The binder covers a patch of strands and loops on an NADH:ubiquinone oxidoreductase intermediate-associated protein 30 domain-containing protein from Pseudomonadota. The patch mixes exposed hydrophobic side chains with several arginines, and the binder is a 63-residue miniprotein with three helices. Every structure and binding effect here comes from computation, not measurement.

Target: MAANAVIDDLDRDPPTASTGSDWQLLTDRVMGGVSSGTLAREVIAGRPALRLCGDVSLENNGGFIQMALDLAPGGVSVDACVWTGIELDVFGEDQEYGVHLRTPDLTRPWQSYRHGFRTLPVWQSLRMPFAGFAPHRTDIPLDTRRLRRLGVVAIGRAFCADLALGGVRFFA

Starting binder: DKKALEEILKLLRKAGDDGEEEYQRAKNNIKKQYEEAKAKGPKELEKVEKKLRKEAEQFVNML

In silico complex, binder last:
């Protein structure tokens, strides 16, 4: 079914997103990594937000923390082909993060479709067209008719992550 | 107990196989933590088994 634009405008009690799925904190711990993090609802610079904080460590072949969301309840895919991409409302330090998308074409947790973004210590609305998402460890192109899962990810280097998400949606 | 470890490893198999480095790292990490907890005694082993099951479920849920 065609996806509505709103993925989460923080109108429900945490951890539930506007679409009815729950945000999850995920880390590299099952891989033996030692990254740590928290995901909490807070007011940041006057706005309700989901705050992802933690220490990303490359020790033990680790290197990520993320907040992840099924785009529909039950993990079913949504059809976003009428939309151009993902728009995020974010606040943070001058740091680089990513949005990862998943579809049923992926068969392994380490595969994804990825787009980077940079935070600033002001609220921003950032637009990431689907065409800018690069396949990671897959040759299968991103199929926007079958989007399953979205992650906002701190990955790939050791650093102190601190990112606030004020909303996420598809944009036209 | 050994049955619990086997159940956790079966769950992990939903998201990988022995020919893949990422799967092998997850599998070896789980086994290592299990053996370390086993050496410390049954109370610690029970606590670590619960932790490892949650981690394996999170790994699979990324699919």
């Amino acid at each position: 079914m065609a996806a509505n634009a709103v993925i989460d405008d923080l109108d429900r009690d945490p951890p539930t997103a506007s679409t009815g799925s729950d945000w999850q904190l995920l880390t590299d711990r099952v891989m033996g990594g030692v990254s740590s993090g928290t995901l909490a609802r807070e007011v940041i610079a006057g706005r309700p937000a989901l705050r992802l904080c933690g220490d990303v460590s490359l020790e033990n072949n680790g290197g990520f923390i993320q907040m992840a969301l099924d785009l529909a309840p039950g993990g079913v895919s949504v059809d976003a082909c009428v939309w151009t991409g993902i728009e995020l409302d974010v606040f943070g330090e001058d740091q680089e993060y990513g949005v990862h998308l998943r579809t049923p074409d992926l068969t392994r947790p380490w595969q994804s479709y990825r787009h980077g973004f940079r935070t600033l210590p002001v609220w921003q609305s950032l637009r990431m067209p689907f065409a800018g998402f690069a396949p990671h460890r897959t040759d299968i192109p991103l199929d926007t008719r079958r989007l399953r899962r979205l992650g906002v990810v701190a990955i790939g280097r050791a650093f102190c992550a601190d990112l606030a998400l004020g909303g996420v949606r598809f944009f036209a | 107990d050994k049955k619990a470890l086997e159940e956790i490893l079966k769950l992990l198999r939903k998201a990988g196989d022995d020919g893949e480095e990422e799967y092998q790292r997850a599998k070896n990490n789980i086994k290592k933590q299990y053996e370390e907890a086993k050496a410390k005694g049954p109370k610690e082993l029970e606590k670590v088994e619960k932790k490892l099951r949650k981690e394996a479920e999170q790994f699979v849920n990324m699919l």

All mutations are in the binder. Each variant is built on and compared with the baseline, the best design up to that point.

## Variant 1: positions 25 and 56

Q: What do p.Arg25Leu and p.Ala56Val do?

A: They are predicted to strengthen binding. In helix 2, Leu25 rests against target Asn61 as arginine did, and in helix 3, Val56 grazes target Val30 as alanine did. Binder Met62 gains contacts with target Leu26 and Arg148, while binder Glu55 loosens from Val30. Shedding a positive charge may suit this arginine-rich surface, but neither mutation is tested alone. Both enter the baseline.

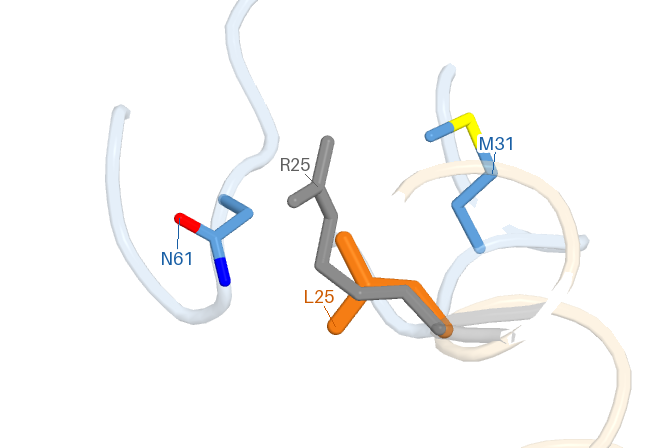
The p.Arg25Leu site by target Met31 and Asn61, with old side chain gray, new side chain orange and target residues blue. Here and below, any dashes link polar atoms that lie close in one sampled model; the discussion ignores those that don't recur across predictions.

## Variant 2: positions 15 and 63

Q: How does the binder fare with p.Ala15Gln and p.Leu63Ile?

A: The pair is predicted to weaken binding sharply, leaving no reliable bound structure. In the baseline, Ala15 in helix 1 sits against target Pro109, and the terminal Leu63 lies along target Thr107, Arg108 and Pro109. Both mutations reshape the fit to one loop, so either could be responsible.

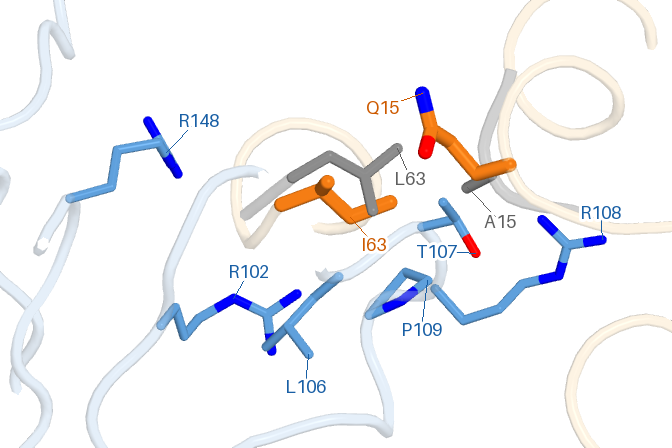
Mutations p.Leu63Ile and p.Ala15Gln near target Thr107, Arg108 and Pro109.

## Variant 3: positions 21 and 63

Q: What if p.Leu63Ile comes with p.Glu21Lys?

A: This combination is predicted to strengthen binding. Ile63 keeps leucine's contacts, including a backbone hydrogen bond to target Arg148. Lys21 in helix 2 brushes target Asn61, where glutamate had no consistent partner. Such small differences hardly explain the gain, but isoleucine evidently can fit, which casts suspicion on Gln15 in variant 2. Both mutations are kept.

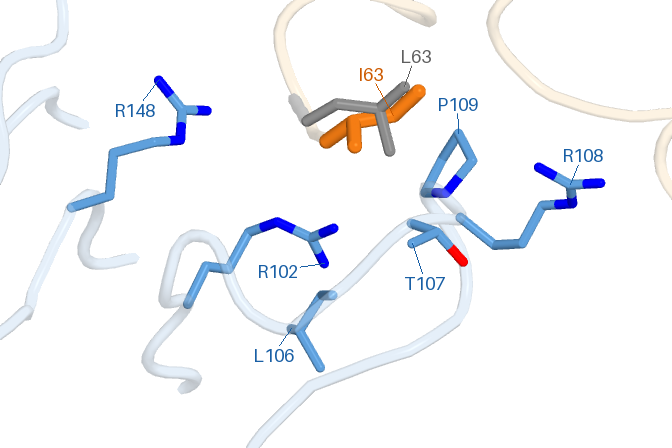
Mutation p.Leu63Ile beside target Thr107, Arg108, Pro109 and Arg148.

## Variant 4: positions 17, 33 and 55

Q: What follows from p.Asp17Thr, p.Gln33Glu and p.Glu55Leu?

A: Binding is predicted to weaken greatly, and the binder cannot be placed with confidence. Asp17, in the loop after helix 1, had a salt bridge with target Arg108 that neutral threonine cannot form. Gln33 had no regular partner and Glu55 only skimmed target Val30, making the lost charge pair the likeliest cause.

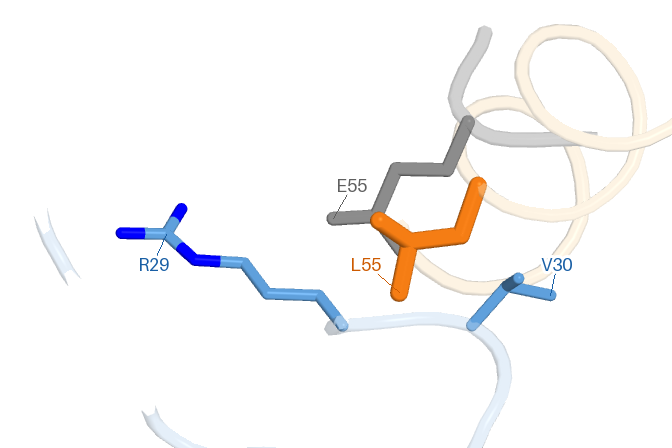
Mutation p.Glu55Leu next to target Arg29 and Val30.

## Variant 5: positions 20 and 29

Q: What is the effect of p.Glu20Tyr with p.Asn29Leu?

A: They are predicted to weaken binding severely, with no dependable model of the complex. The binder's loop residue Glu20 paired with target Arg108 and leaned on Trp110. Its Asn29, in helix 2, hydrogen-bonded to the backbone of target Arg29 and Val30. Tyrosine lacks the charge and leucine the polar amide, so both losses may matter.

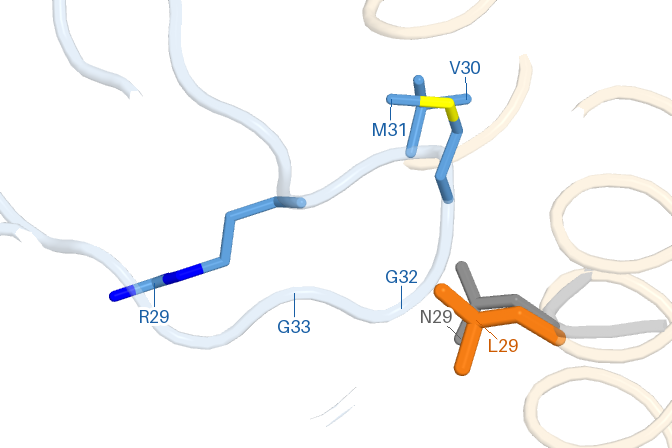
Mutation p.Asn29Leu, overlaid on the baseline's pose, by target Arg29, Val30, Met31 and Gly32.

## Variant 6: positions 15, 21 and 56

Q: Where do p.Ala15Val, p.Lys21Thr and p.Val56Leu lead?

A: The trio is predicted to weaken binding markedly. Val15 still meets target Pro109 and adds a backbone hydrogen bond to Arg108. Thr21 loses lysine's light touch on target Asn61, and Leu56 still grazes target Val30. These contacts do not account for so large a drop.

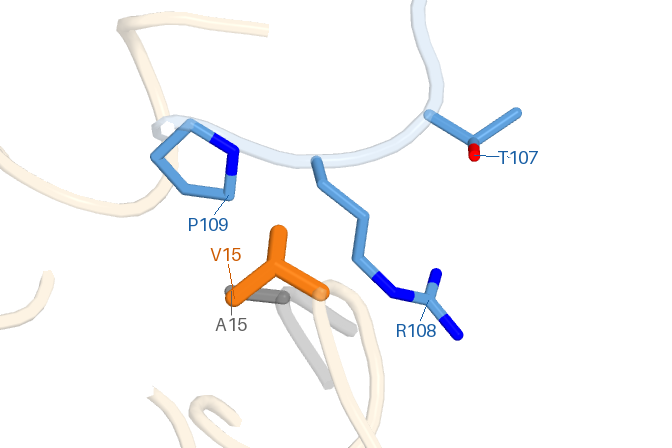
Mutation p.Ala15Val against target Thr107, Arg108 and Pro109.

## Variant 7: positions 15 and 23

Q: How do p.Ala15Trp and p.Tyr23Leu affect the complex?

A: They are predicted to weaken binding drastically, and no trustworthy arrangement emerges. Tryptophan is far bulkier than the alanine that met target Pro109 and may crowd that loop. Tyr23 in helix 2 only brushed target Trp110, though its ring might also support the binder's own fold.

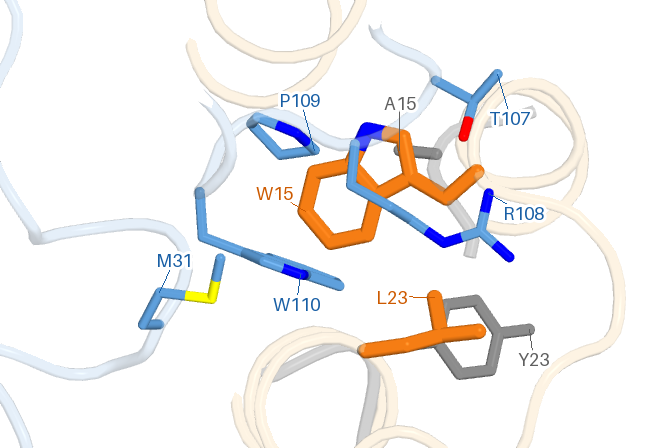
Mutations p.Ala15Trp and p.Tyr23Leu near target Pro109 and Trp110.

## Variant 8: positions 15 and 29

Q: What happens with p.Ala15Tyr and p.Asn29Asp?

A: Binding is predicted to weaken steeply, and the binder's position is uncertain. Tyrosine puts a large ring where alanine met target Pro109. Aspartate resembles asparagine in shape but cannot normally donate a side-chain hydrogen bond, which the backbone at target Arg29 and Val30 may require.

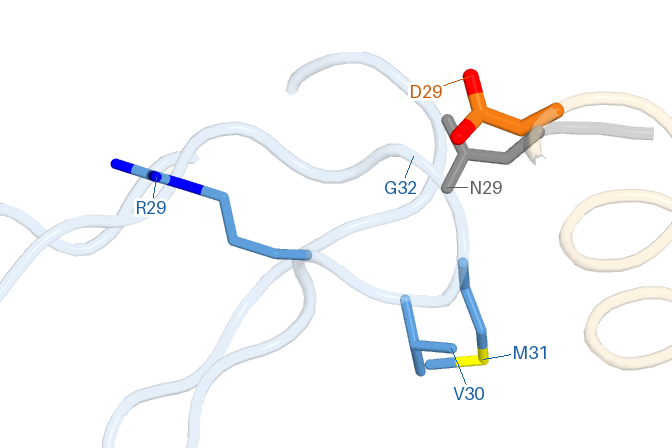
Mutation p.Asn29Asp, superimposed on the baseline's pose, beside target Arg29, Val30 and Met31.

## Variant 9: positions 14, 56 and 59

Q: What comes of p.Lys14Val, p.Val56Ala and p.Phe59Tyr?

A: Together they are predicted to weaken binding considerably. Phe59 in helix 3 nestled among target Val30, Met31, Pro109 and Trp110, and tyrosine loses the Trp110 contact, perhaps because its hydroxyl suits this greasy spot poorly. Val14 gives up lysine's slight contact with target Thr107 and Arg108, while Ala56 still skims Val30. Binder Glu22 and Met62 also lose packing, and new backbone hydrogen bonds to target Arg102 and Arg149 apparently fail to compensate.

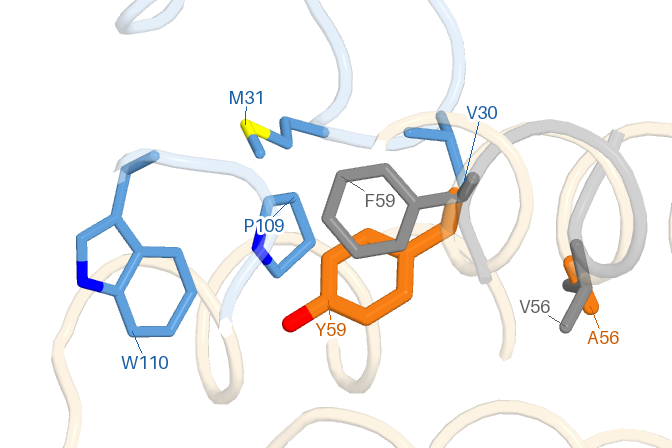
Mutations p.Phe59Tyr and p.Val56Ala among target Val30, Met31, Pro109 and Trp110.

## Variant 10: positions 15, 22 and 58

Q: How do p.Ala15Val, p.Glu22Thr and p.Gln58Leu play out?

A: They are predicted to weaken binding heavily, without a credible bound structure. Glu22 in helix 2 lay across target Met31 and Trp110 and formed a salt bridge with Arg137; threonine has neither its reach nor its charge. The contacts of Ala15 with target Pro109 and Gln58 with target Leu26 are altered too, so the cause stays open.

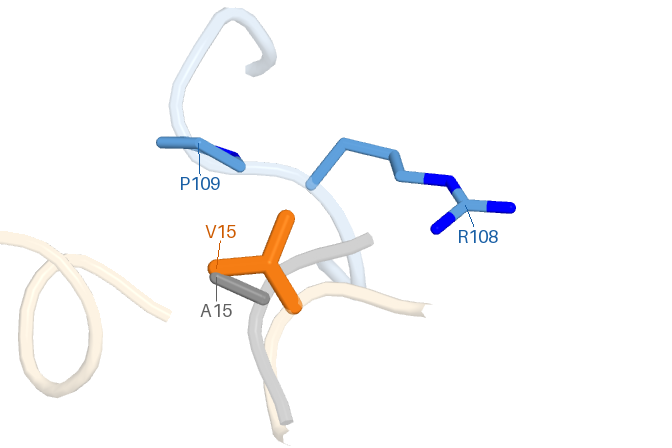
Mutation p.Ala15Val by target Arg108 and Pro109.

## Variant 11: positions 16 and 61

Q: What do p.Gly16Lys and p.Asn61Trp bring?

A: The pair is predicted to weaken binding greatly, with no convincing placement. The binder's loop residue Gly16 lay close to target Arg108 and Trp110, where lysine would add bulk and possibly charge repulsion. Binder Asn61, late in helix 3, had a backbone hydrogen bond to target Arg148 that a large ring could disturb.

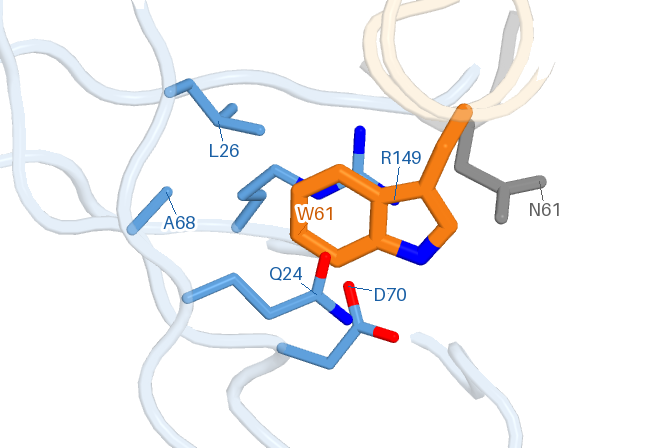
Mutation p.Asn61Trp near target Gln24, Leu26 and Arg149.

## Variant 12: positions 20, 22 and 55

Q: What is the result of p.Glu20Leu, p.Glu22Asp and p.Glu55Asn?

A: Binding is predicted to weaken substantially. Asp22 preserves glutamate's contacts, including the bridge to target Arg137, and Asn55 skims target Arg29 and Val30. Leu20, however, loses both target Arg108 and Trp110, a plausible source of the damage. Binder Asp18 replaces Asp17 as Arg108's partner, and binder Ala26 slips off target Met31.

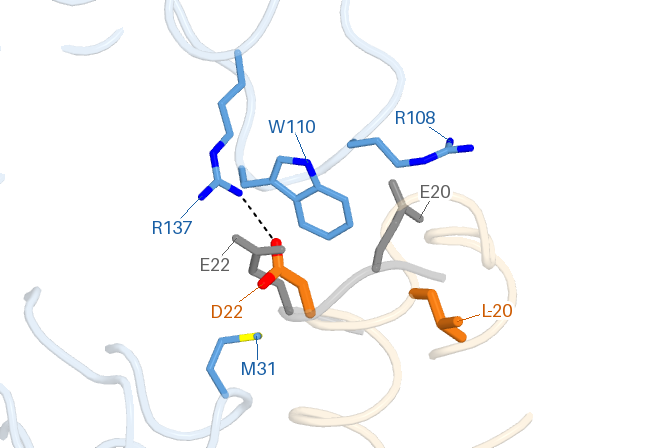
Mutations p.Glu22Asp and p.Glu20Leu with target Met31, Arg108, Trp110 and Arg137.

## Variant 13: positions 33, 47 and 55

Q: What do p.Gln33Glu, p.Lys47Arg and p.Glu55Leu do together?

A: They are predicted to strengthen binding. Leu55 settles against target Arg29 and Val30, a hydrophobic fit where glutamate made only glancing contact. Glu33 in helix 2 comes just within reach of Arg29, and position 47 in helix 3 still has no stable target contact. Variant 4 also carried Glu33 and Leu55, which further implicates its loss of Asp17. All three mutations join the baseline.

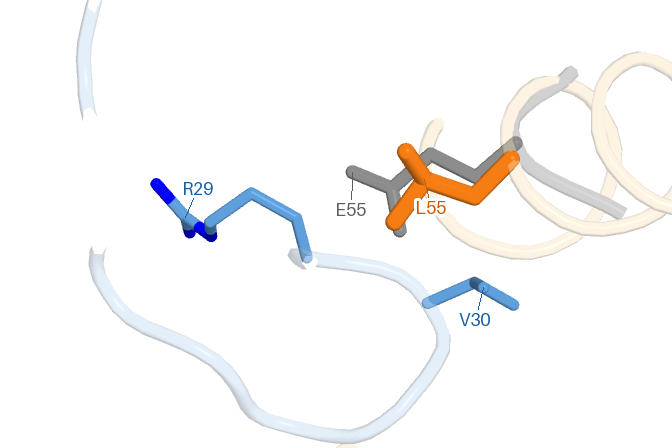
Mutation p.Glu55Leu beside target Arg29 and Val30.

## Variant 14: positions 16, 22 and 23

Q: How does the design respond to p.Gly16Ala, p.Glu22Asp and p.Tyr23Asn?

A: The set is predicted to weaken binding sharply, leaving the complex poorly defined. Asp22 could still reach target Arg137 in variant 12, so the other mutations may matter more. Gly16 and Tyr23 both only brushed target Trp110, but glycine may permit a particular loop shape, and tyrosine may brace the fold.

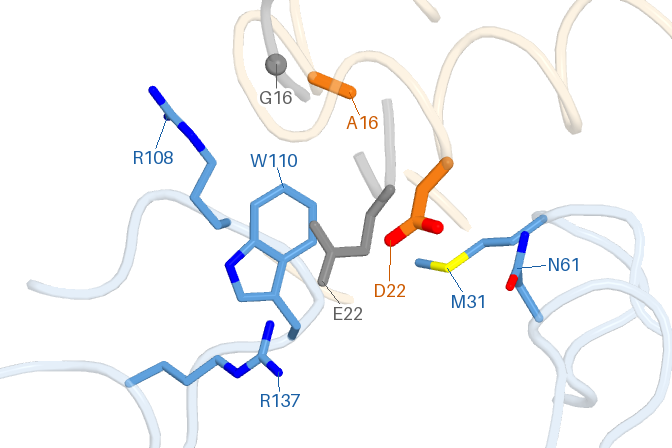
Mutations p.Glu22Asp and p.Gly16Ala near target Arg108, Trp110 and Arg137.

## Variant 15: positions 20, 25 and 58

Q: What about p.Glu20Trp, p.Leu25Glu and p.Gln58Met?

A: They are predicted to weaken binding severely, and no reliable pose is found. Tryptophan cannot replace Glu20's salt bridge with target Arg108. Glu25 puts a charge where leucine lay against target Met31 and Asn61, and Met58 changes the side chain facing target Leu26. Every replacement of Glu20 has fared badly, though always in company.

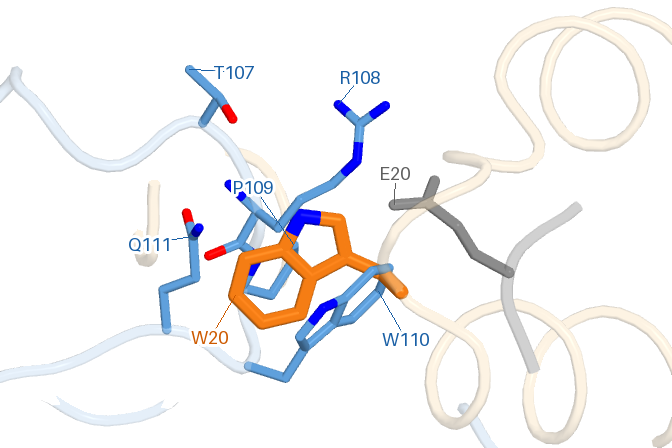
Mutation p.Glu20Trp, placed on the baseline's pose, near target Arg108, Pro109 and Trp110.

## Variant 16: positions 16, 22 and 62

Q: What follows p.Gly16Trp, p.Glu22Val and p.Met62Lys?

A: Binding is predicted to weaken dramatically, with no secure placement of the binder. Trp16 adds bulk near target Arg108, and Val22 cannot pair with target Arg137. Met62 in helix 3 touched target Leu26 and Pro109 and made backbone hydrogen bonds to Arg102 and Arg148, so lysine brings positive charge to a hydrophobic spot flanked by arginines. Any of these could contribute.

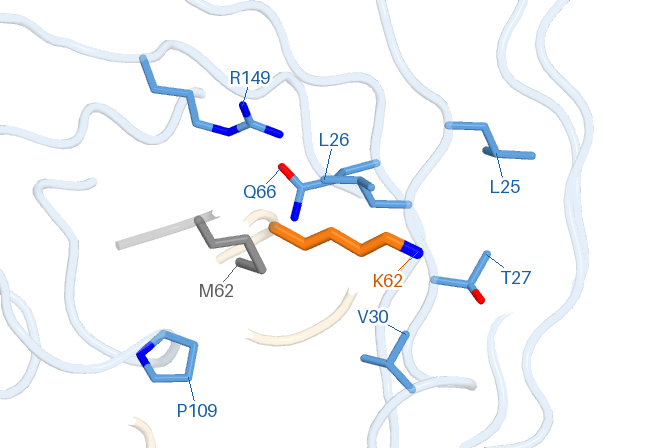
Mutation p.Met62Lys near target Leu26, Val30 and Pro109.

## Variant 17: positions 1, 32 and 51

Q: How do p.Asp1Gly, p.Lys32Arg and p.Lys51Glu fare?

A: The three are predicted to strengthen binding. Lys51 in helix 3 held a positive charge close to target Arg29, and glutamate turns that repulsion into a salt bridge. Binder Glu33 now pairs with Arg29 too. Positions 1 and 32 have no persistent target contact before or after, so the charge reversal is the likeliest explanation. All three are carried forward.

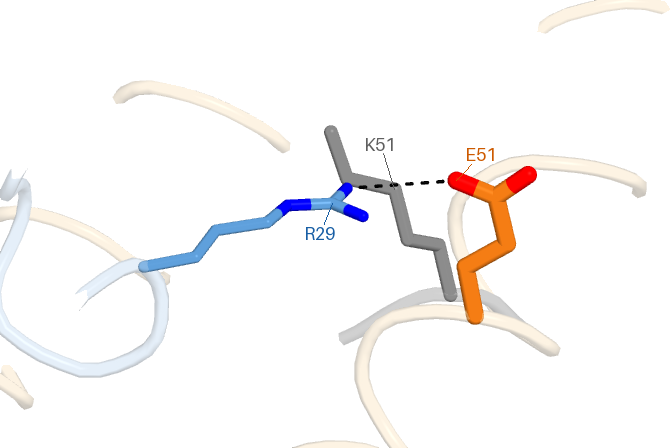
Mutation p.Lys51Glu beside target Arg29.

## Variant 18: positions 15 and 58

Q: What changes with p.Ala15Tyr and p.Gln58Thr?

A: They are predicted to weaken binding by a wide margin. Tyr15 makes a backbone hydrogen bond to target Arg108 but loses alanine's contact with Pro109. Binder Met62 also leaves Pro109, for target Arg102, while Thr58 retains glutamine's contact with target Leu26. The larger residue at 15 may be disturbing the fit around the proline.

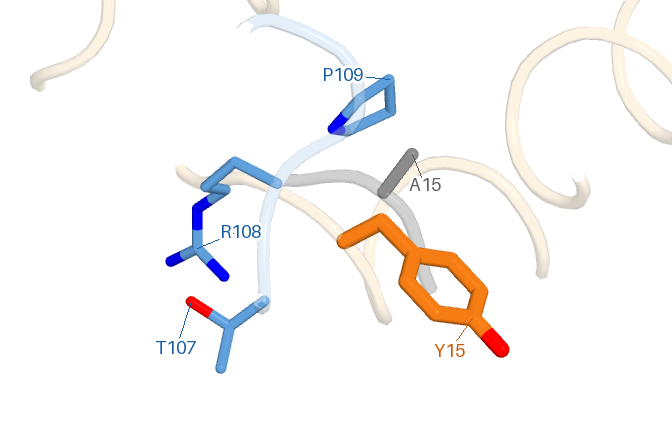
Mutation p.Ala15Tyr by target Thr107, Arg108 and Pro109.

## The resulting design

Variant 17 is the best overall, combining the mutations of variants 1, 3, 13 and 17. It is predicted to bind far more strongly than the start, with a confidently modelled interface.

Final binder: GKKALEEILKLLRKAGDDGEKEYQLAKNNIKREYEEAKAKGPKELERVEKELRKLVEQFVNMI

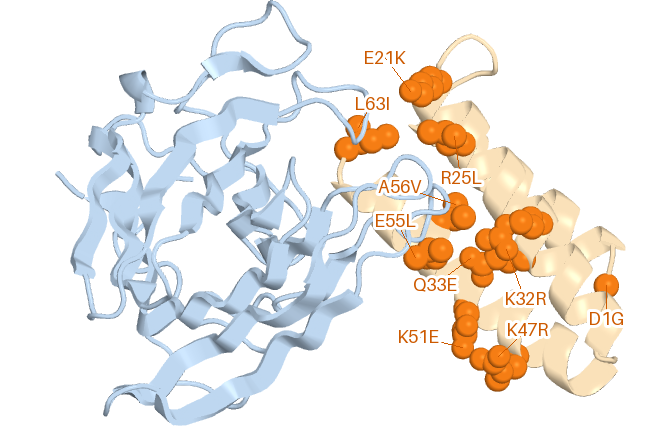
The whole final complex, target pale blue and binder pale orange, with side chains that differ from the start as orange spheres.

## What this target wants

The predictions favor a hydrophobic center ringed by acidic residues, although no mutation is tested alone. Binder Phe59 lies among target Val30, Met31, Pro109 and Trp110, supported by nonpolar Leu25, Ala26, Leu55, Met62 and Ile63. Around them, binder Asp17 and Glu20 pair with target Arg108, Glu22 with Arg137, and Glu33 and Glu51 with Arg29.

The models also favor the amide of binder Asn29 against the target backbone, Gln58 against target Leu26, and backbone hydrogen bonds from binder positions 61 to 63 to target Arg102 and Arg148. They argue against enlarging binder Ala15 or Gly16, replacing Tyr23, neutralizing the acids at 17, 20 and 22, adding polarity at 59 or 62, and facing a target arginine with a lysine.